# Minibinder mutants against a GCN5 family acetyltransferase

The target is a GCN5 family acetyltransferase from Alteromonadaceae.

Target sequence: MHIGNSARLSYHYVTEKDVEFLWELDQDEAVMRYINGGKPSSREDIRHIFIPRVQAFSNPALGWGLWRVEVTESRDSIGWILVRPFGFFTHSPETDNIELGWRFKRSSWGQGFATEAAKTVKDSLYLTGIDKFSAIANPANKASIKVMKNLGMTFSHELEYKDNLFHENVVVYAT

Starting binder: MKTLSELVDEYWENRDSDGEIRGTIITEIFHFPQTPEESKLIKEVFKSGDEEAYKKLKELLKKR

Here is the predicted structure of the unmutated complex.
Amino acid sequence: MHIGNSARLSYHYVTEKDVEFLWELDQDEAVMRYINGGKPSSREDIRHIFIPRVQAFSNPALGWGLWRVEVTESRDSIGWILVRPFGFFTHSPETDNIELGWRFKRSSWGQGFATEAAKTVKDSLYLTGIDKFSAIANPANKASIKVMKNLGMTFSHELEYKDNLFHENVVVYAT
Amino acid sequence: MKTLSELVDEYWENRDSDGEIRGTIITEIFHFPQTPEESKLIKEVFKSGDEEAYKKLKELLKKR
């Protein structure tokens, strides 16, 4: 699956070759605040935990995986969009309900980039026949929830999210 | 090389395993083209772990 450029952004499917970008992104306490309490990730964590976990749900033909977001003009990599079945690592995965997620460098915040990127990815998936999208966040993560609302998602329910790496209470937004 | 039927069996055998094990099998299953009937049953097996859906899916896959 190919995702075409949006007004300011270009999209690249993430592979294990993106270790340095993924590591750079996860160095900022503010970026990681709602992920693990603000702890930076080591390169070893990226290589041995994060990348294998992303590979488990990666399917380039269906667009499942991470999509690295690049500012087209400067070629700066600023974040990624996650695409996977909702509940992929749980006992009730929904392959017809696509979870969108995002993580962006602090330097890129406040410019509508997350909304532009997530909408472009969502619209590209919609054209392939996907018509149900979801996202989750910590209830206190107002910035992420604003992006969900900008994508046309509405509050669905609260959820005690649990898999082998994460156990937290989240809000679920959906289309 | 595993068949779709073998992967469905592998998923069923691992339905109580860790999410990474189940997830890897899901991704492998989705490398195969699926008919609409197969896709419906596969989704039911993943979402609910429904044994009746699994049995119907196995019967359907025998036609391959």

Every structure and effect reported here rests on a computed prediction of the interface, not on a measurement.

## p.Arg15Glu + p.Lys43Gln

The binder's loop residue Arg15 grazes target His91, and its Lys43, in helix 3, rests against target Asp96. What this pair is predicted to do is weaken binding sharply. No reliable complex emerges, so the starting binder remains the current lead. Losing positive charge near the target's acidic Glu94 and Asp96 may contribute.

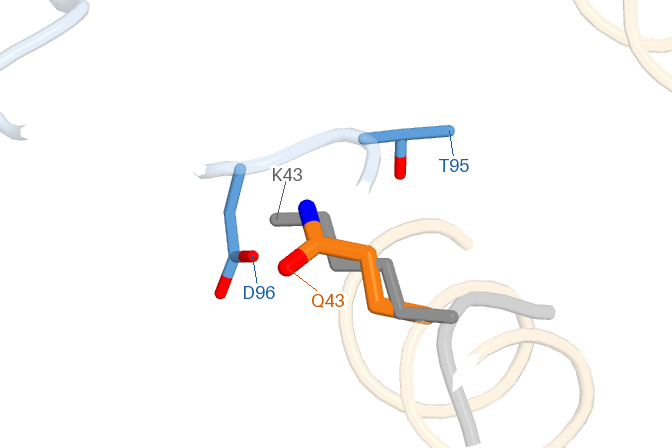
Mutation p.Lys43Gln beside target Thr95 and Asp96, with the old side chain gray, the new one orange and target residues blue. Each close-up shows one of several predicted models, with close polar atoms joined by dashes; only those that persist from model to model count as bonds in the text.

## p.His31Phe

Binder His31, in helix 2, brushes target Asn59. Phenylalanine is expected to make this a much looser binder than the current lead. Its placement is uncertain, but a ring unable to hydrogen bond may suit this polar spot poorly.

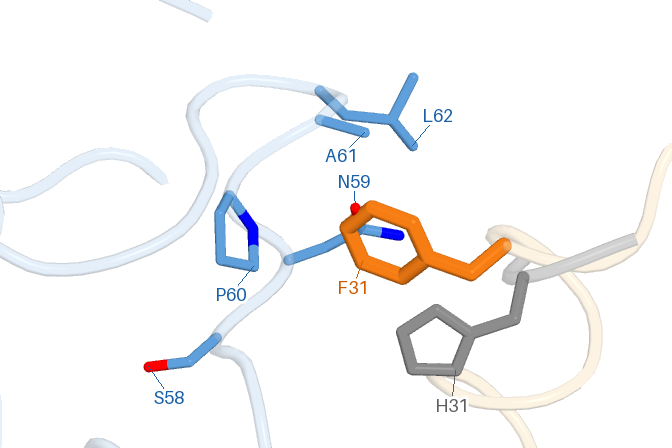
Mutation p.His31Phe overlaid on the lead's pose, with target Ser58, Asn59 and Leu62.

## p.Arg22Leu + p.Gly23Tyr + p.Thr27Val + p.Lys47Tyr

In binder helix 2, Arg22 hydrogen bonds to target His91 and the Phe89 and Thr90 backbone, Gly23 skims target Ala56 and Phe88, and Thr27 bonds to the Ala56 backbone. In helix 3, Lys47 forms a salt bridge with target Glu94. After these mutations, the binder shows a large predicted loss in affinity. It has no dependable pose, and either lost polar bonds or crowding at position 23 could be responsible.

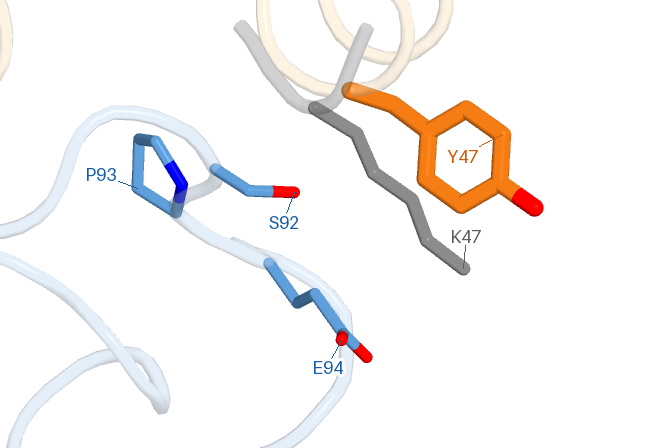
Mutation p.Lys47Tyr overlaid on the lead's pose, with target Ser92, Pro93 and Glu94.

## p.Ser17Leu

Ser17, in a binder loop, has only marginal contact with target His91. Applied to this binder, leucine is predicted to be highly detrimental. The complex is left uncertain, and so faint a contact does not explain the loss.

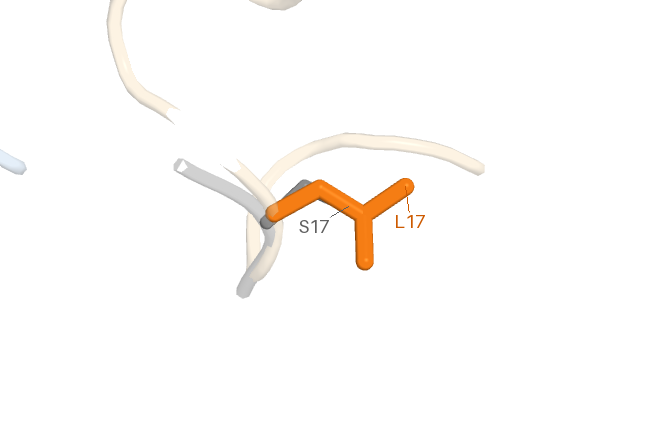
Mutation p.Ser17Leu, with no target residue near enough to draw.

## p.Glu20Gln + p.Lys47His

Binder Glu20, in helix 2, lies against target Phe89 and hydrogen bonds to Asn164, while binder Lys47 pairs with target Glu94. For predicted binding, the combination is very harmful. No clear pose results. Histidine, shorter and mostly uncharged, may fail to keep the salt bridge, though neither mutation is isolated.

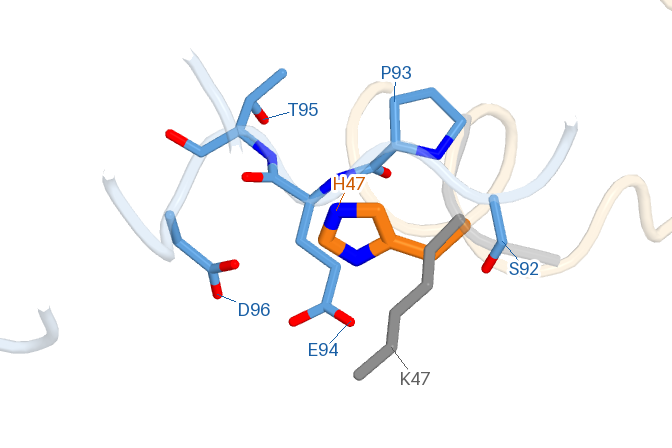
Mutation p.Lys47His overlaid on the lead's pose, with target Ser92 through Asp96.

## p.Lys47Arg

Besides pairing with target Glu94, binder Lys47 hydrogen bonds through its own backbone to target Ser92. The predicted effect of arginine is to weaken binding greatly. The mutant cannot be placed with confidence. Since the charge is preserved, lysine's slimmer shape may matter.

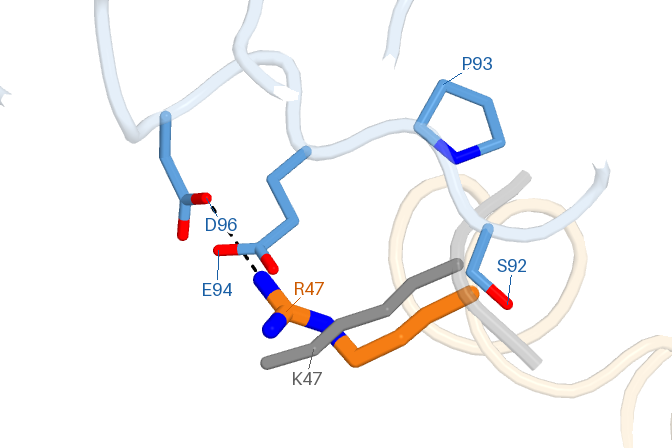
Mutation p.Lys47Arg beside target Ser92, Pro93, Glu94 and Asp96.

## p.Phe30Met + p.His31Arg

In binder helix 2, Phe30 sits against target Leu62, Trp64 and Thr95, and its neighbour His31 just reaches target Asn59. The pair is expected to make a much tighter binder, and this mutant becomes the current lead.

Met30 keeps the contacts with target Leu62 and Trp64, Arg31 hydrogen bonds to the target's Ser58 backbone, and the backbone of binder Arg15 gains a bond to target His91. Flexible methionine may fit the hydrophobic patch more easily, while arginine offers a hydrogen bond donor with longer reach. Neither can be credited alone.

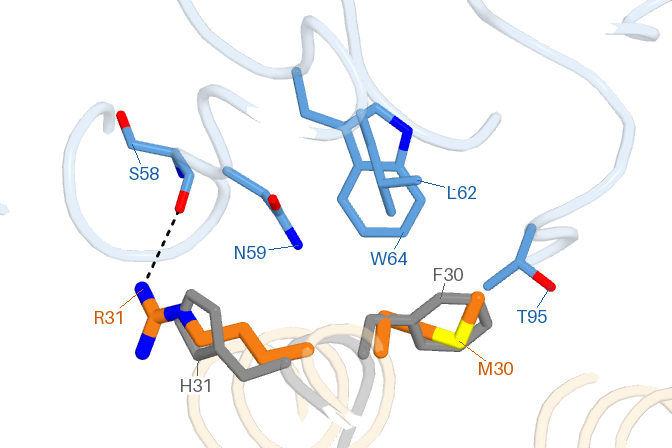
Mutations p.Phe30Met + p.His31Arg beside target Ser58, Asn59, Leu62, Trp64 and Thr95.

## p.Arg22Lys + p.Thr24Leu + p.Thr27Ala + p.Lys43Leu

Binder Arg22 bonds to the target's Phe89–His91 loop, and binder Thr27 to the target's Ala56 backbone. The binder's Thr24 lightly touches target Ala56 and Phe88, and its Lys43 meets target Asp96. After these mutations, predicted affinity falls far below the current lead's. No trustworthy pose remains. Alanine lacks threonine's hydroxyl and lysine has fewer donor groups than arginine, so lost hydrogen bonds are a plausible cause.

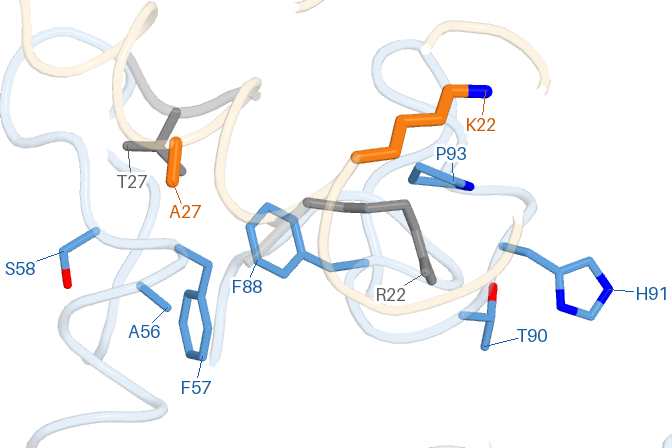
Mutations p.Arg22Lys + p.Thr27Ala beside target Ala56, Phe88, Thr90 and His91.

## p.Gly23Leu + p.Lys47Thr

Binder Gly23 skims target Ala56 and Phe88, and binder Lys47 contacts target Ser92 and Glu94. Applied to the current lead, the pair is predicted to be strongly detrimental. The binding geometry is unclear. Leucine may crowd the helix away from the target, or threonine may be too short to reach Glu94.

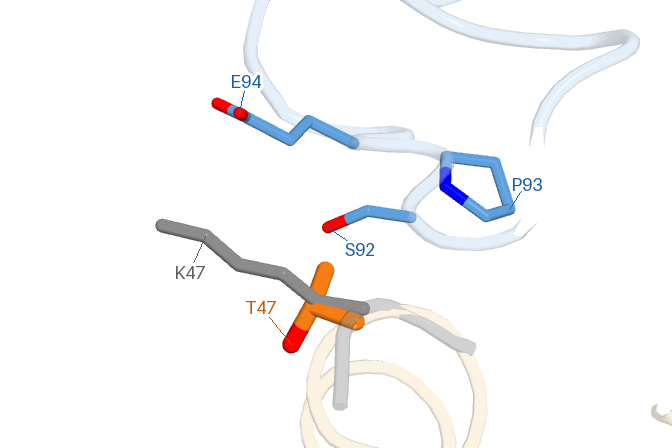
Mutation p.Lys47Thr overlaid on the lead's pose, with target Ser92, Pro93 and Glu94.

## p.Met30Glu + p.Phe46Arg

Binder Met30 covers target Leu62 and Trp64, while Phe46, in binder helix 3, leans on target Thr95. For modelled binding, these mutations are severely detrimental. No convincing complex forms, possibly because both put charges where nonpolar side chains were packed.

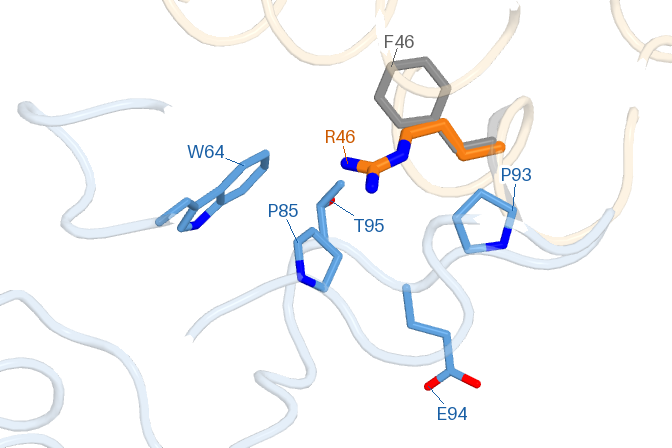
Mutation p.Phe46Arg overlaid on the lead's pose, with target Trp64, Pro85 and Pro93 through Thr95.

## p.Gly19Tyr + p.Thr27Phe

In binder helix 2, Gly19 grazes target Phe88 and Phe89, and Thr27 bonds to the target's Ala56 backbone. What the two aromatic residues are predicted to do is weaken binding drastically. The pose is unreliable. Both add bulk that may not fit, and phenylalanine cannot supply threonine's hydrogen bond.

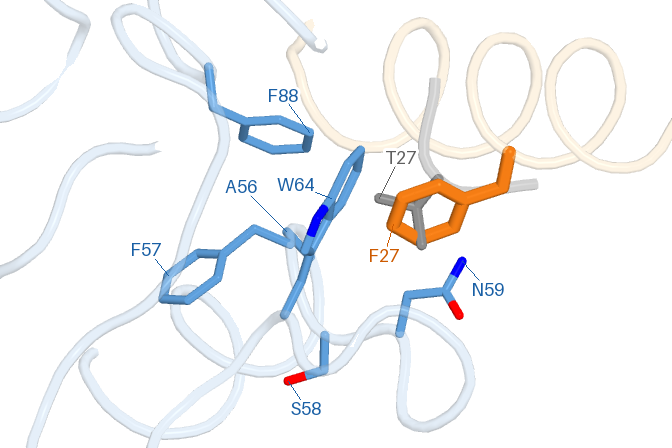
Mutation p.Thr27Phe beside target Ala56 through Asn59, Trp64 and Phe88.

## p.Glu20Met

In the current lead, Glu20 forms a salt bridge with target Arg53 and lies against Phe89. Methionine is expected to make a tighter binder, and the mutant takes over as the current lead.

Met20 nestles against target Arg53, Ala56 and Phe89. Broader nonpolar packing probably outweighs the salt bridge, whose benefit is partly offset by the cost of stripping water from charged groups.

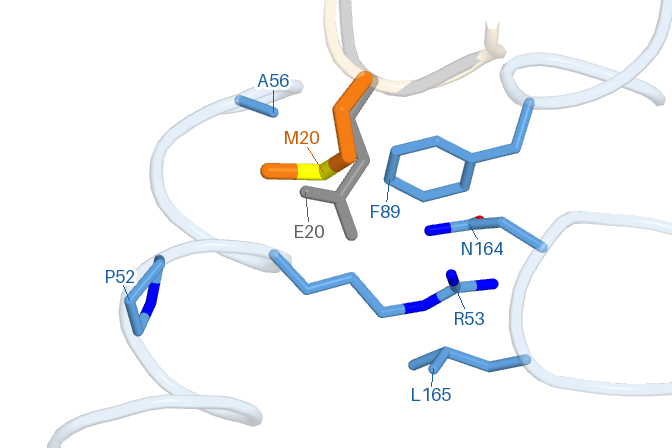
Mutation p.Glu20Met beside target Arg53, Ala56, Phe89 and Asn164.

## p.Lys43Ser

Binder Lys43 rests against target Asp96. After the mutation, predicted affinity is about level with the current lead, which is retained. Ser43 only brushes target Thr95 and Asp96. Elsewhere, binder Met30 loses contact with target Leu62, and binder Arg31 loses its bond to target Ser58. This suggests that neither those contacts nor the lysine is essential in this background.

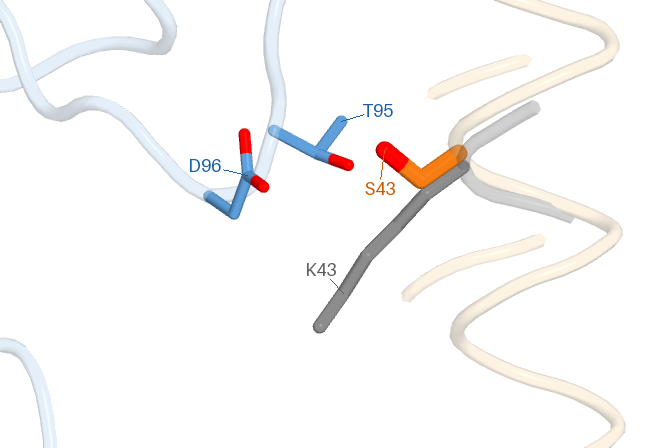
Mutation p.Lys43Ser beside target Thr95 and Asp96.

## p.Arg15Met + p.Arg22Lys + p.Thr27Val + p.Lys47Arg

Binder Arg15 grazes target His91, while binder Arg22, Thr27 and Lys47 hydrogen bond to the target's Phe89–His91 loop, Ala56 and Ser92, respectively. Applied together, the mutations are predicted to be very damaging to binding. There is no settled pose. Valine lacks threonine's hydroxyl, but p.Lys47Arg, harmful alone in the starting binder, might be enough to explain the loss.

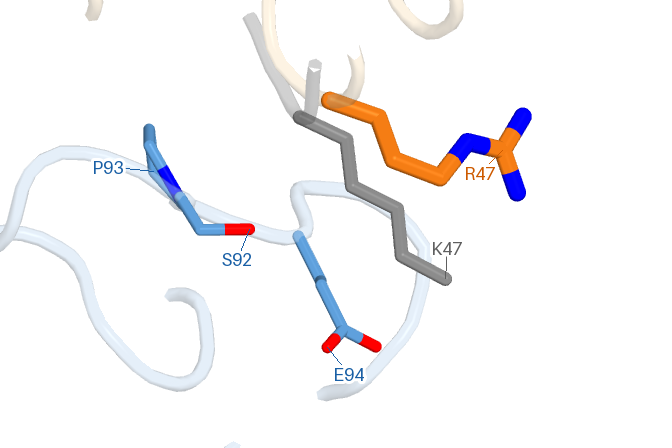
Mutation p.Lys47Arg overlaid on the lead's pose, with target Ser92, Pro93 and Glu94.

## p.Arg22Met + p.Lys47Arg

Binder Arg22 bonds to target Phe89, Thr90 and His91, and binder Lys47 lies along target Glu94. For predicted binding, this pair is highly detrimental.

Met22 still touches target His91 but makes none of the hydrogen bonds. Arg47 keeps its backbone bond to target Ser92 and trades the Glu94 contact for a salt bridge with Asp96. The new bridge apparently cannot make up for these losses.

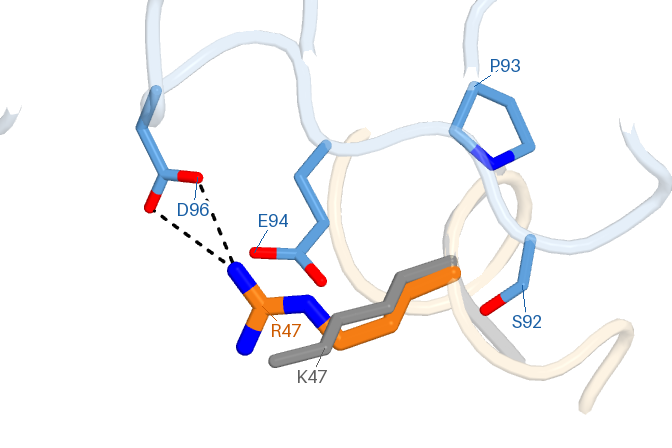
Mutation p.Lys47Arg beside target Ser92, Pro93, Glu94 and Asp96.

## p.Met30Ala + p.Lys43Leu

Binder Met30 contacts target Leu62, Trp64 and Thr95, and binder Lys43 meets target Asp96. What these mutations do to computed binding is weaken it substantially. The mutant finds no clear position on the target. Since position 43 tolerates serine, the likelier cause is alanine leaving the hydrophobic patch uncovered, although leucine may contribute.

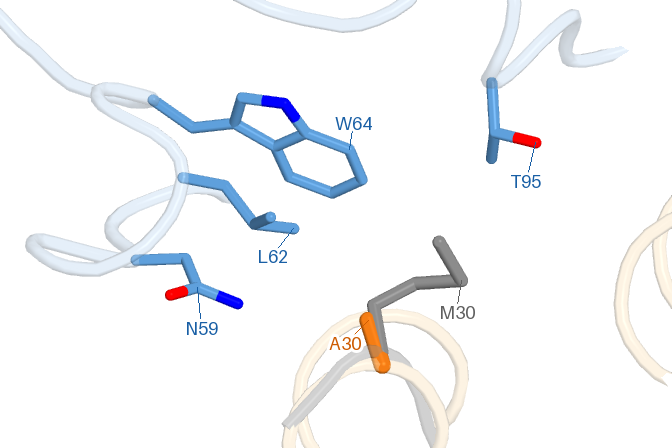
Mutation p.Met30Ala overlaid on the lead's pose, with target Asn59, Leu62, Trp64 and Thr95.

## p.Leu4Ile + p.Asp18Asn + p.Ile25Leu + p.Ile42Leu

The binder's Leu4 (helix 1), Asp18 (loop), Ile25 (helix 2) and Ile42 (helix 3) make no consistent contact with the target. The mutations are expected to make a tighter binder than the current lead, and all are kept.

Asn18 now just reaches target Asn164, the other three still lack steady contacts, and binder Ile26 loses its packing against target Phe88. These contacts do not explain the gain, which might come from subtle changes within the binder's fold.

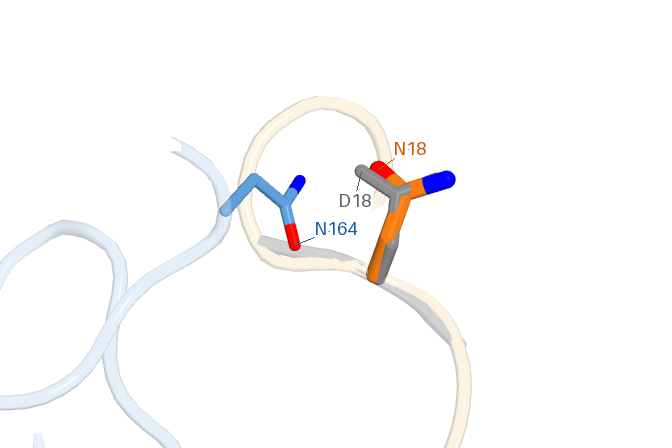
Mutation p.Asp18Asn beside target Asn164.

## p.Leu4Ile + p.Asp18Asn + p.Glu20Met + p.Ile25Leu + p.Phe30Met + p.His31Arg + p.Ile42Leu

This combination ranks best overall, with a confidently modelled interface and far better predicted binding than the starting binder.

Final binder: MKTISELVDEYWENRDSNGMIRGTLITEIMRFPQTPEESKLLKEVFKSGDEEAYKKLKELLKKR

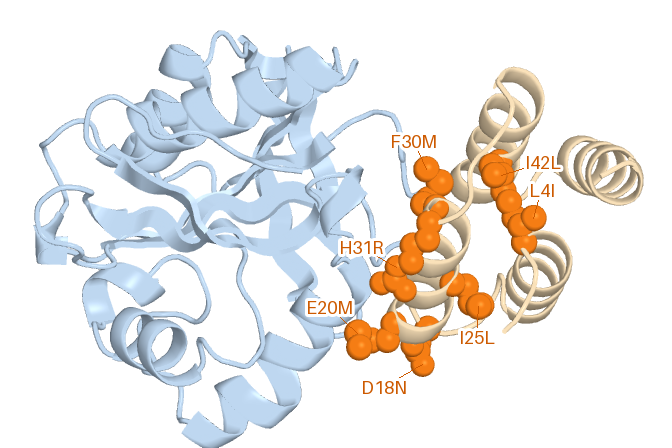
The whole final complex, with the target pale blue, the binder pale orange and side chains that differ from the start as orange spheres.

## What the predictions favor

On binder helix 2, the predictions favor flexible nonpolar side chains at two sites: Met20 against target Arg53, Ala56 and Phe89, and Met30 against target Leu62 and Trp64. Between them, binder Ile26 covers target Pro93. They also favor hydrogen bond donors facing the target's backbone: Arg22 for target Thr90, Thr27 for target Ala56, and Arg31 for target Ser58. Met30 and Arg31 improve the binder as a pair, and support for Arg22 and Thr27 comes from contacts and combined mutations.

On binder helix 3, they favor an aromatic Phe46 against target Thr95 and lysine specifically at position 47, beside target Ser92 and Glu94. Position 43 accepts lysine or serine.

The clearest mutations to avoid are p.Ser17Leu, p.His31Phe and p.Lys47Arg, each predicted to be very harmful alone. Combined mutants also argue, less directly, against bulk at binder Gly19 and Gly23, charge at positions 30 and 46, a very small residue at 30, and loss of hydrogen bonding at 22 and 27.